# A nanobody against a DjlA N-terminal domain protein

The binder covers a largely helical surface of a co-chaperone DjlA N-terminal domain-containing protein from Bacillota. This surface mixes hydrophobic and acidic side chains and takes in an exposed loop, a short strand and the target's N-terminus.

Target sequence: MFLSQLSEKEKNAFISLSVHVSNSNGIFAEEEKVMIQEYCKEMGIPFFDANNAISMDEVVDVFKASELQIKKIVLLETLGLVYSDGEFDSGEKSFINDYAKKIGLTDADVEKTTVAIKEYLDALKKVTEVIA

Starting nanobody: QVQLVESGGGLVQAGDSLTLSCAASGRSFSKYSMGWFRQHPGKEREFVASISSSGDSTYYADSVKGRFTISRDDVKNMVYLQMNSLKPEDTAVYYCAARRVLYGYGFLRRLTYWGQGTQVTVSS

Co-folded model of the target and the binder:
């Protein structure tokens, strides 16, 4: 929703983060390709090769230096990615929580963001079920 | 909103073959990629095999390449894992998984659903 607000360097780091998150549960190569294509579309990037993803240390370095709003946008979008029908994947959630600490987000920031995206996506599910 | 139920697990001897089945219920099975994962005692769940939603692409962990084959039947909403030349190291709980990427209403979502698992035990 908010990824167009990232700088070009931050956009590259975000896609790299999403690749690392996806690999924490094993490999669904088709889904990784579609994920990258959809993120590139939203951010106005013509192409991203998953093999060129920067390391998690480099991702942390980029977002540690980012404005607080950008840190929160990235956290919100990444938590939304791993949410499935009332639950977060536990391994991916733990990975995201560790990442958030490394970039200087507080436990309160993480909790508030987690509650907000869960409530939004649960409400979206109810809306779509009404017209199904 | 996909529900997955595995079956076909059991006790076999090393060198035997076994076929696992995963029955999927819910809408749009053909839009999901399907996979098999396994969990050894005291370890984290590991990837075994996956098949794309179209059925055109399959992927295997190095430890099972050449021995295991994943397939799907979109008419019956079934996913299969044919396991040949079984080894004691293949002993684990095997889980079926369904995954689909959706973009809508401002957020990209990677939906993942898991079955409850089926035990495979390979004795030497």
């Amino acid at each position: 929703m908010f990824l167009s607000q990232l700088s070009e360097k931050e956009k590259n780091a975000f896609i790299s983060l999403s690749v690392h998150v996806s690999n924490s549960n094993g490999i669904f190569a088709e889904e990784e390709k579609v994920m990258i294509q959809e993120y590139c579309k939203e951010m106005g990037i013509p192409f991203f090769d998953a093999n060129n993803a920067i390391s998690m240390d480099e991702v942390v370095d980029v977002f540690k230096a980012s404005e607080l709003q950008i840190k929160k946008i990235v956290l919100l979008e990444t938590l939304g990615l791993v949410y499935s029908d009332g639950e977060f994947d536990s391994g991916e959630k733990s990975f995201i929580n560790d990442y958030a600490k490394k970039i200087g987000l507080t436990d309160a920031d993480v909790e508030k963001t987690t509650v907000a995206i869960k409530e939004y996506l649960d409400a979206l599910k109810k809306v779509t079920e009404v017209i199904a | 909103q996909v529900q997955l139920v595995e079956s076909g697990g059991g006790l076999v001897q090393a060198g035997d073959s076994l076929t696992l089945s995963c029955a999927a219920s819910g809408r749009s099975f053909s839009k999901y990629s399907m996979g098999w994962f396994r969990q050894h005692p005291g370890k984290e769940r590991e990837f075994v095999a996956s098949i794309s939603s179209s059925g055109d692409s399959t992927y295997y962990a190095d430890s099972v390449k050449g021995r295991f084959t994943i397939s799907r039947d979109d008419v019956k909403n079934m996913v299969y894992l044919q396991m040949n030349s079984l080894k004691p190291e293949d002993t684990a709980v095997y889980y079926c998984a369904a995954r689909r990427v959706l973009y809508g209403y401002g957020f990209l979502r990677r939906l993942t659903y898991w079955g409850q698992g089926t035990q495979v035990t390979v004795s030497s």

Residues are numbered sequentially along each chain, with no antibody numbering scheme. All structures and binding outcomes here come from computational prediction, not measurement. Each round edits the template, meaning the best design so far, and is compared with it.

## CDR3 against the helices

Round 1 makes Gly104Pro in the binder's CDR3, where the glycine only grazes the target's Leu124. Against the template, predicted binding is weaker. The model cannot place the variant with confidence, so there are no new contacts to read. Proline restricts the backbone and removes its amide hydrogen, which may not suit this turn of the loop.

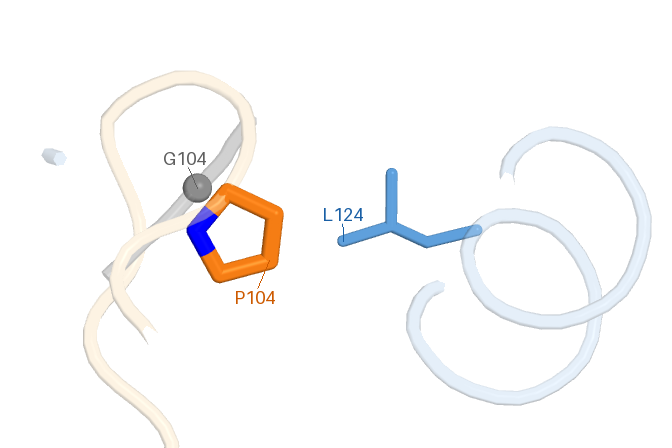
Gly104Pro beside the target's Leu124, with the old side chain in gray, the new one in orange and target residues in blue. Throughout, dashed lines are the polar contacts of just the one model drawn; the text follows the consensus of the predictions, so the two can differ.

Round 2 makes Leu108Lys. The leucine rests against the target's Met35, Glu38 and Tyr39. Computationally, the variant binds less favorably than the template, and its position on the target is uncertain. Despite the nearby glutamate, the site probably suits a compact hydrophobic group, since a charge between methionine and tyrosine would be costly to strip of water.

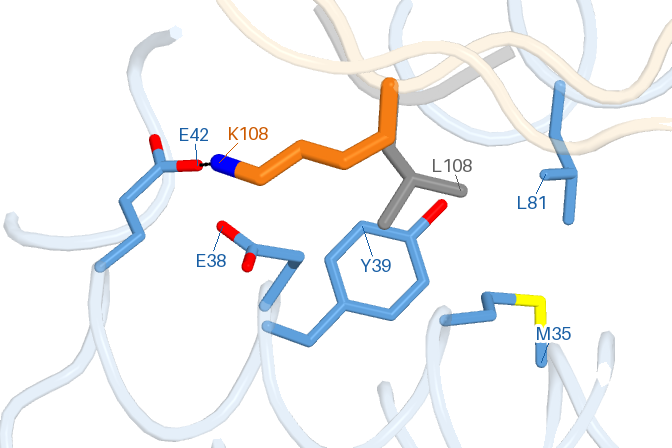
Leu108Lys with the target's Met35, Glu38, Tyr39, Glu42 and Leu81.

Round 3 makes Tyr103Leu, replacing a ring that lies against the target's Glu38. The variant is likely on par with the template, which stays as it is. Leucine keeps the Glu38 contact, and the backbone of the binder's Gln1 gains a hydrogen bond to the target's Asp85. The aromatic ring appears dispensable here.

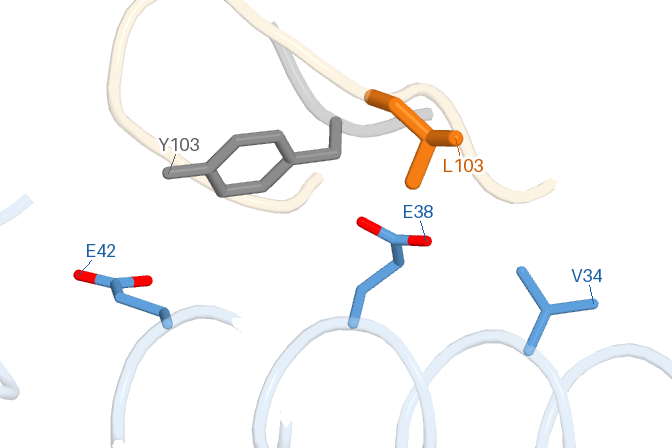
Tyr103Leu with the target's Val34, Glu38 and Glu42.

Round 4 makes Val101Trp. The valine sits against the target's Glu31 and Val34. The edit is predicted to lower affinity sharply, and no reliable model of the complex emerges. An indole is probably too large for the space between CDR3 and this helix.

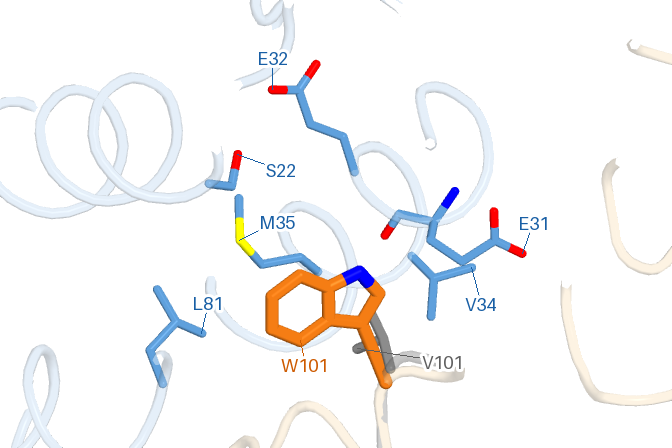
Val101Trp with the target's Ser22, Glu31, Glu32, Val34, Met35 and Leu81.

## Around the target's Phe28 and Tyr120

Round 5 combines Gly35Met/Ser52Asn/Arg100Ala. The old residues make only marginal contact, with the target's Phe28, Glu30 and Glu31 respectively. When these edits enter the template, modelled binding declines.

The binder's new Met35 reaches Phe28, Asn52 stays at the fringe of Glu30, and Ala100 has no lasting contact. Elsewhere, the binder's Leu108 gains the target's Leu81, but its Phe37 and Arg99 lose Phe28 and its Tyr59 loses Ala29. The methionine may crowd an occupied site, although no single edit can be blamed.

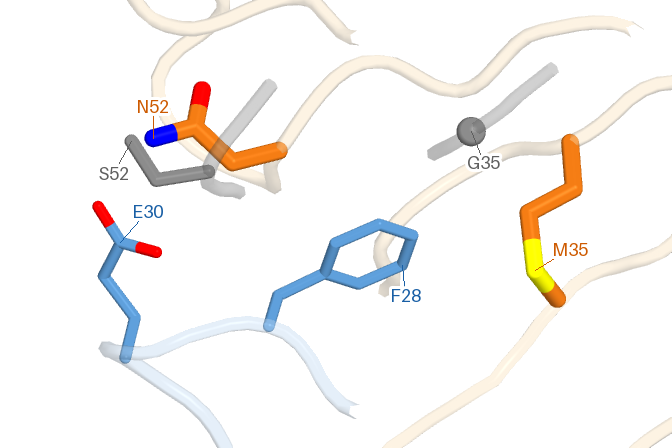
Ser52Asn and Gly35Met with the target's Phe28 and Glu30.

Round 6 makes Tyr105Gly. The tyrosine's side chain leans on the target's Leu124 and Thr128, and its backbone hydrogen-bonds to the target's Tyr120. Compared with the template, predicted binding is stronger, and the variant becomes the new template.

Glycine gives up the side-chain contacts but keeps the backbone bond, while the binder's Ser50 gains a hydrogen bond to the backbone of the target's Ile27. Shedding the ring may let CDR3 settle more comfortably, though the contacts alone do not establish this.

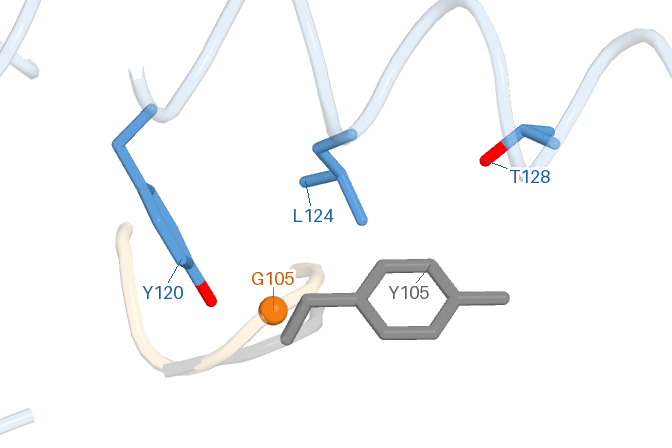
Tyr105Gly with the target's Tyr120, Leu124 and Thr128.

Round 7 combines Arg99Phe/Phe107Ile/Leu111Trp. Arg99 touches the target's Phe28 and Glu31, and Leu111 its Ser84. Phe107 nestles among the target's Met1, Phe2, Leu76, Glu77, Ile117 and Tyr120. In the computation, this variant binds less well than the template.

Phe99 keeps the arginine's partners and adds the target's Ile27, and Trp111 still meets Ser84, but Ile107 reaches only Ile117. The binder also loses its Ser50 and Thr112 hydrogen bonds and its Tyr59 contact with the target's Ala29. An underfilled pocket at position 107 is a plausible cause, but that edit is not tested alone.

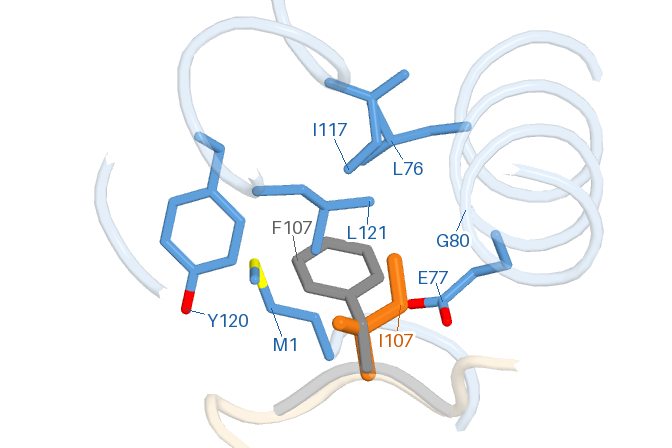
Phe107Ile with the target's Met1, Leu76, Glu77, Gly80, Ile117, Tyr120 and Leu121.

## Along the target's glutamates

Round 8 makes Ser52Lys in CDR2, where the serine just brushes the target's Glu30. The variant is expected to bind about as well as the template and is not carried forward.

Lysine also only brushes Glu30, forming no salt bridge. The binder's Gln1 and Tyr113 gain contacts with the target's Asp85 and Ser84, while its Ser50 loses the bond to Ile27 and its Tyr59 loses Ala29. A positive charge that is merely near an acid seems to add little.

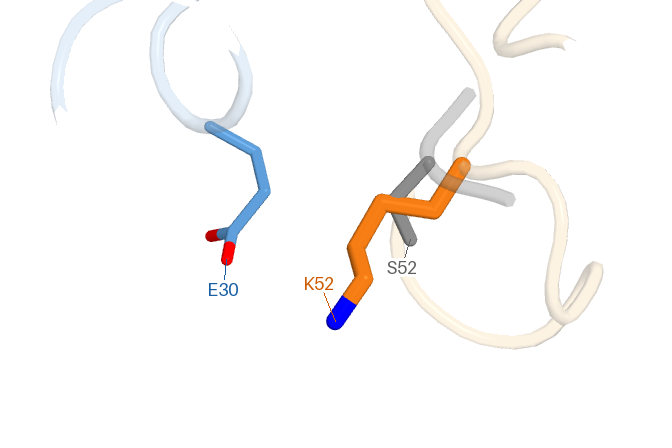
Ser52Lys beside the target's Glu30.

Round 9 makes Tyr103Arg. In the current template, the tyrosine skims the target's Glu38 and Glu42. The edit is predicted to enhance affinity, and it joins the template.

Arginine forms salt bridges with both glutamates, which lie a helical turn apart. Its length and broad, charged tip probably let it engage acids that neither tyrosine nor leucine can pair with in this way.

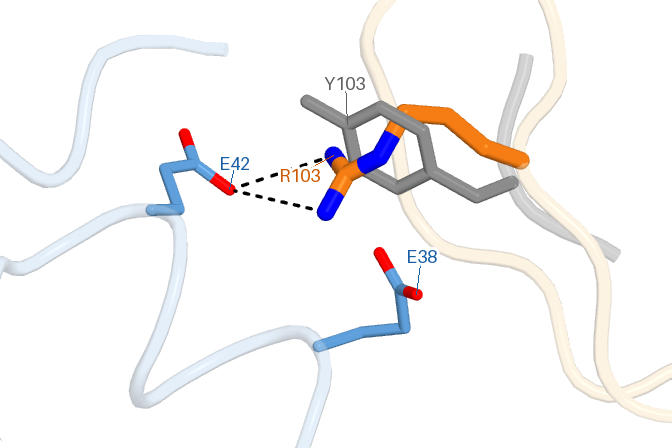
Tyr103Arg with the target's Glu38 and Glu42.

Round 10 combines Ser33Ala/Ser53Trp/Thr112Gln. Ser33 touches the target's Phe28 and hydrogen-bonds to its Glu30 and Glu31. Ser53 bonds to Glu30 through both side chain and backbone, and the Thr112 backbone bonds to the target's Ser84. With these edits, predicted binding falls below the template's.

Ala33 touches Phe28 and Glu31 but has no hydroxyl to offer, Trp53 finds no stable partner, and Gln112 keeps the backbone bond. The binder's Phe37, Phe47 and Tyr59 lose the target's Asn25, Gly26 and Ile27, respectively. Removing both serines' hydrogen bonds together may loosen the hold on that loop.

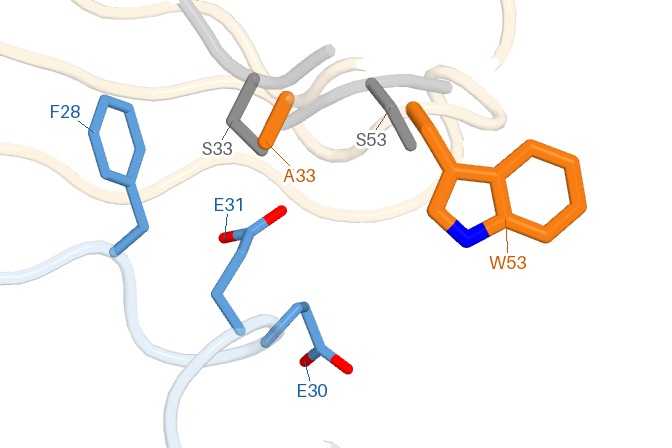
Ser33Ala and Ser53Trp with the target's Phe28, Glu30 and Glu31.

Round 11 combines Ser33Ala/Tyr59Val/Thr112Gln. Ser33 and Thr112 start with the contacts just described, and Tyr59 lies across the target's Ile27 and Ala29. Set against the template, modelled binding is far weaker.

The binder shifts on the target. Ala33 again lacks the serine's hydrogen bonds, Gln112 keeps its backbone bond, and Val59 only grazes the target's Gly26 and Ile27. The binder's Val101 and Arg103 gain helix contacts, but its Phe37, Phe47 and Arg99 lose the target's Asn25, Gly26 and Glu31, respectively. Shrinking supports on both sides of the target's loop may explain the movement.

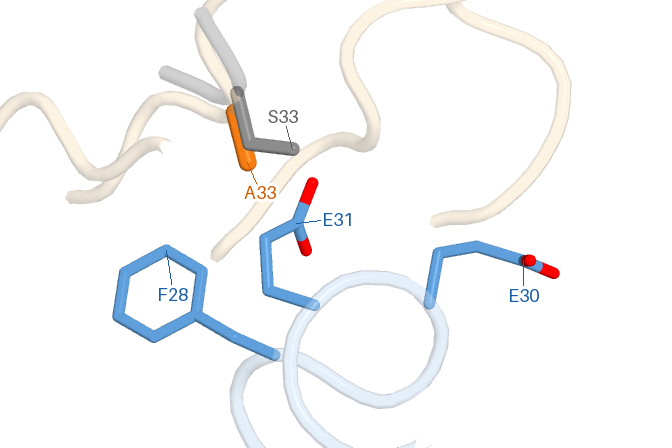
Ser33Ala with the target's Phe28, Glu30 and Glu31.

Round 12 combines Lys31Arg/Ser53Trp/Gly104Asp. The binder's Lys31 has no persistent contact, its Ser53 hydrogen-bonds to the target's Glu30, and its Gly104 lightly touches the target's Leu121 and Leu124. Computationally, the variant binds more favorably than the template and replaces it.

Arg31 remains without a regular partner, Trp53 only skims the target's Glu30 and Glu31, and Asp104 settles against Leu124. The binder's Val101 gains the target's Met35 and its Arg109 bonds to the Tyr83 backbone, while its Arg99 loses Glu31. A small adjustment of CDR3 may be responsible, but the credit belongs to the set. Ser53Trp also appears in round 10, so it is evidently tolerable in some company without being a proven benefit.

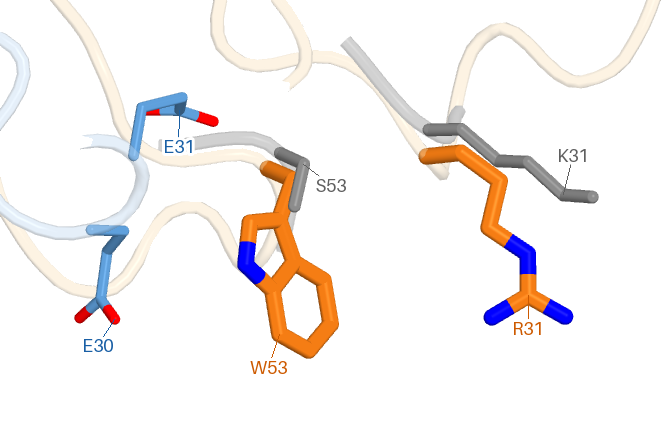
Ser53Trp and Lys31Arg with the target's Glu30 and Glu31.

## From the target's loop to its strand

Round 13 makes Tyr59Val alone, removing the ring that covers the target's Ile27 and Ala29. The variant is likely a poorer binder than the template. Valine scarcely reaches Ile27, and the binder's Phe47 loses the target's Phe28. The shorter side chain probably cannot span the loop, which may also account for part of the result in round 11.

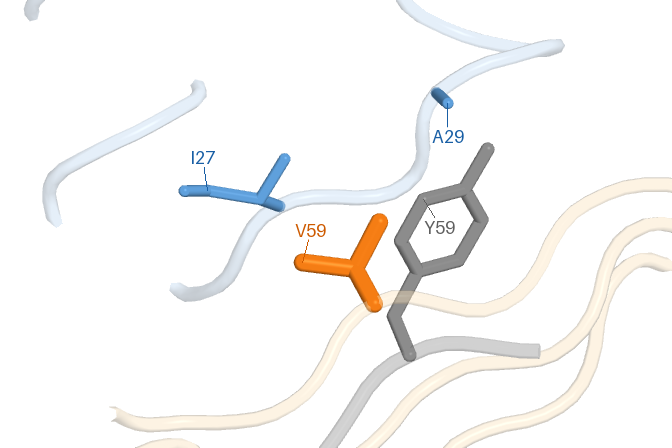
Tyr59Val with the target's Ile27 and Ala29.

Round 14 combines Trp53Ser/Val101Leu/Gly105Tyr. Trp53 brushes the target's Glu30 and Glu31, Val101 fits against its Glu31, Val34 and Met35, and the Gly105 backbone bonds to its Tyr120. The set is predicted to lower affinity greatly.

Ser53 does not recover its earlier hydrogen bonds, Leu101 loses Glu31, and Tyr105 keeps the backbone bond and regains the target's Leu124. The binder's Arg99 and Arg110 gain the target's Glu31 and Ser22, but its Phe47 and Tyr59 lose contacts along the target's loop. Extra bulk at positions 101 and 105 would fit rounds 4 and 6, though the effects cannot be separated here.

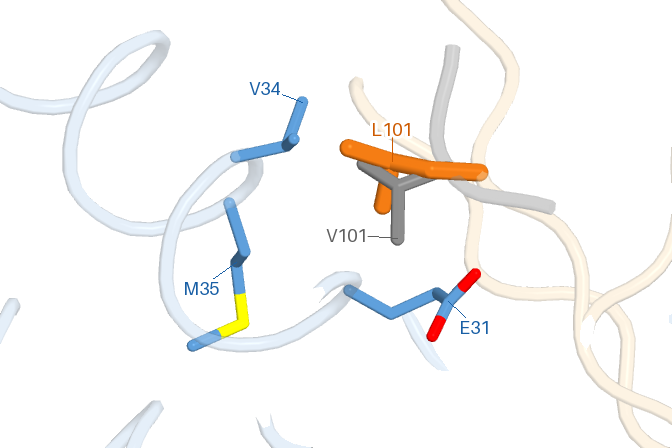
Val101Leu with the target's Glu31, Val34 and Met35.

Round 15 makes Arg110Met. The arginine forms a salt bridge with the target's Glu92 and lies against its Leu81, to which it is also hydrogen-bonded backbone to backbone. Once methionine is introduced, expected binding declines.

Met110 keeps both interactions with Leu81 and adds the target's Glu31 and Met35, but the salt bridge is gone. The binder's Gln1 and Arg99 gain contacts, while its Phe47 and Ser50 lose some with the target's loop. The added packing apparently cannot replace a positive charge in this acidic neighborhood.

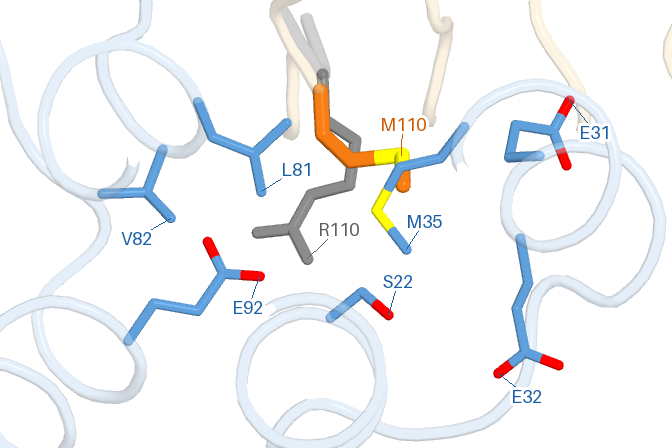
Arg110Met with the target's Ser22, Glu31, Glu32, Met35, Leu81, Val82 and Glu92.

Round 16 combines Tyr59Val/Arg110Met/Tyr113Arg. Tyr59 covers the target's Ile27 and Ala29, Arg110 holds its Leu81 and Glu92, and Tyr113 grazes its Asp85. Relative to the template, predicted binding is much weaker.

Val59 retains only Ile27, and Met110 sits among the target's Ser22, Glu31, Met35 and Leu81. Arg113 forms a salt bridge with Asp85, and the binder's Arg99 takes over Glu92 while losing its bond to the target's Asn25. The new ion pairs do not seem to offset two edits that are each unfavorable alone, and the effect of Arg113 itself remains unknown.

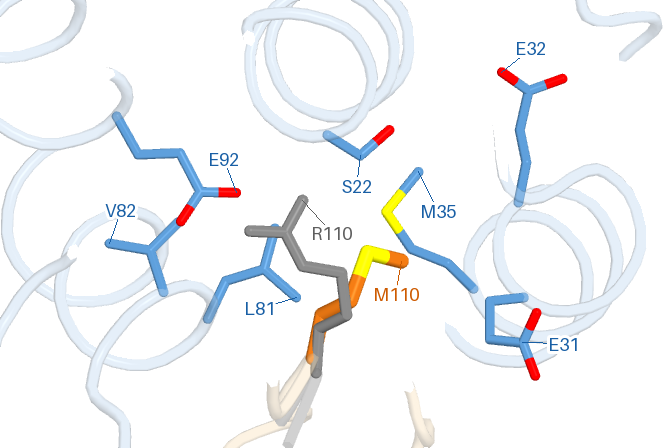
Arg110Met with the target's Ser22, Glu31, Glu32, Met35, Leu81, Val82 and Glu92.

Round 17 combines Phe107Met/Leu108Trp/Tyr113Asp. Phe107 occupies the pocket lined by the target's Met1, Leu76, Glu77, Ile117 and Tyr120. Leu108 meets the target's Met35, Glu38 and Tyr39, and Tyr113 is at the edge of its Asp85. In the model, the variant binds far less favorably than the template.

The binder changes position. Met107 touches only Ile117, Tyr120 and Leu121, whereas Trp108 spreads onto the target's Val34 and Leu81 and hydrogen-bonds to Tyr39. Asp113 makes no sustained contact, perhaps repelled by Asp85. New salt bridges appear elsewhere, but the binder's Ser33 loses its bond to the target's Glu31. Reshaping adjacent hydrophobic anchors may displace CDR3, though each edit's share is unknown.

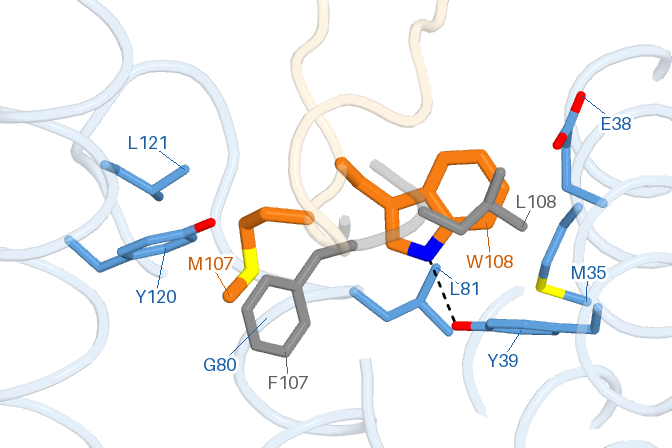
Leu108Trp and Phe107Met with the target's Met35, Glu38, Tyr39, Gly80, Leu81, Tyr120 and Leu121.

## The whole interface

The best design is the template from round 12, carrying Lys31Arg/Ser53Trp/Tyr103Arg/Gly104Asp/Tyr105Gly. Its interface is modelled with confidence, and it is predicted to bind far better than the starting nanobody.

Final sequence: QVQLVESGGGLVQAGDSLTLSCAASGRSFSRYSMGWFRQHPGKEREFVASISWSGDSTYYADSVKGRFTISRDDVKNMVYLQMNSLKPEDTAVYYCAARRVLRDGGFLRRLTYWGQGTQVTVSS

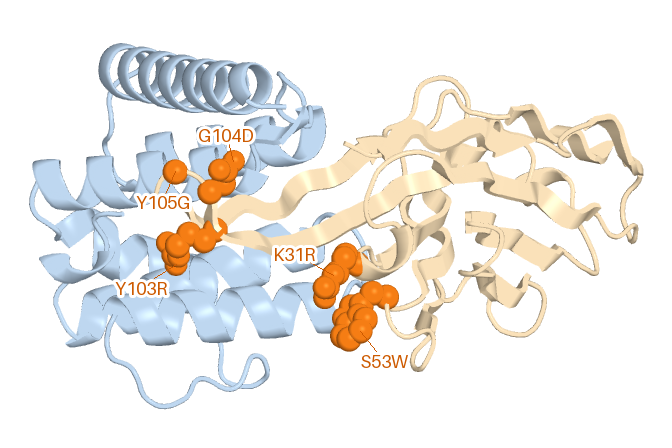
The final complex, with the target in pale blue, the binder in pale orange and the side chains that differ from the start as orange spheres.

The predictions favor a CDR3 with well-fitted hydrophobic anchors: phenylalanine at 107 in the pocket by the target's Leu76, Ile117 and Tyr120, leucine at 108 against its Met35 and Tyr39, and a small valine at 101 against its Val34. The evidence at 107 comes only from combined edits. Arginine is favored where it forms salt bridges, at 103 with the target's Glu38 and Glu42 and at 110 with its Glu92. Glycine is preferred to tyrosine at 105, where the backbone alone supplies the bond to the target's Tyr120.

Around the target's Phe28 loop, the favored design keeps the binder's aromatic Phe37, Phe47 and Tyr59, along with the hydroxyls of Ser33 and Ser50. Of these, only Tyr59 is tested alone. Arg31, Trp53 and Asp104 are supported only as a group.

The predictions argue against proline at 104, lysine at 108, a bulky side chain at 101, a short one at 59 and loss of the charge at 110. They also give little reason to add contacts in one place if the binder's hold on the Phe28 loop loosens in return.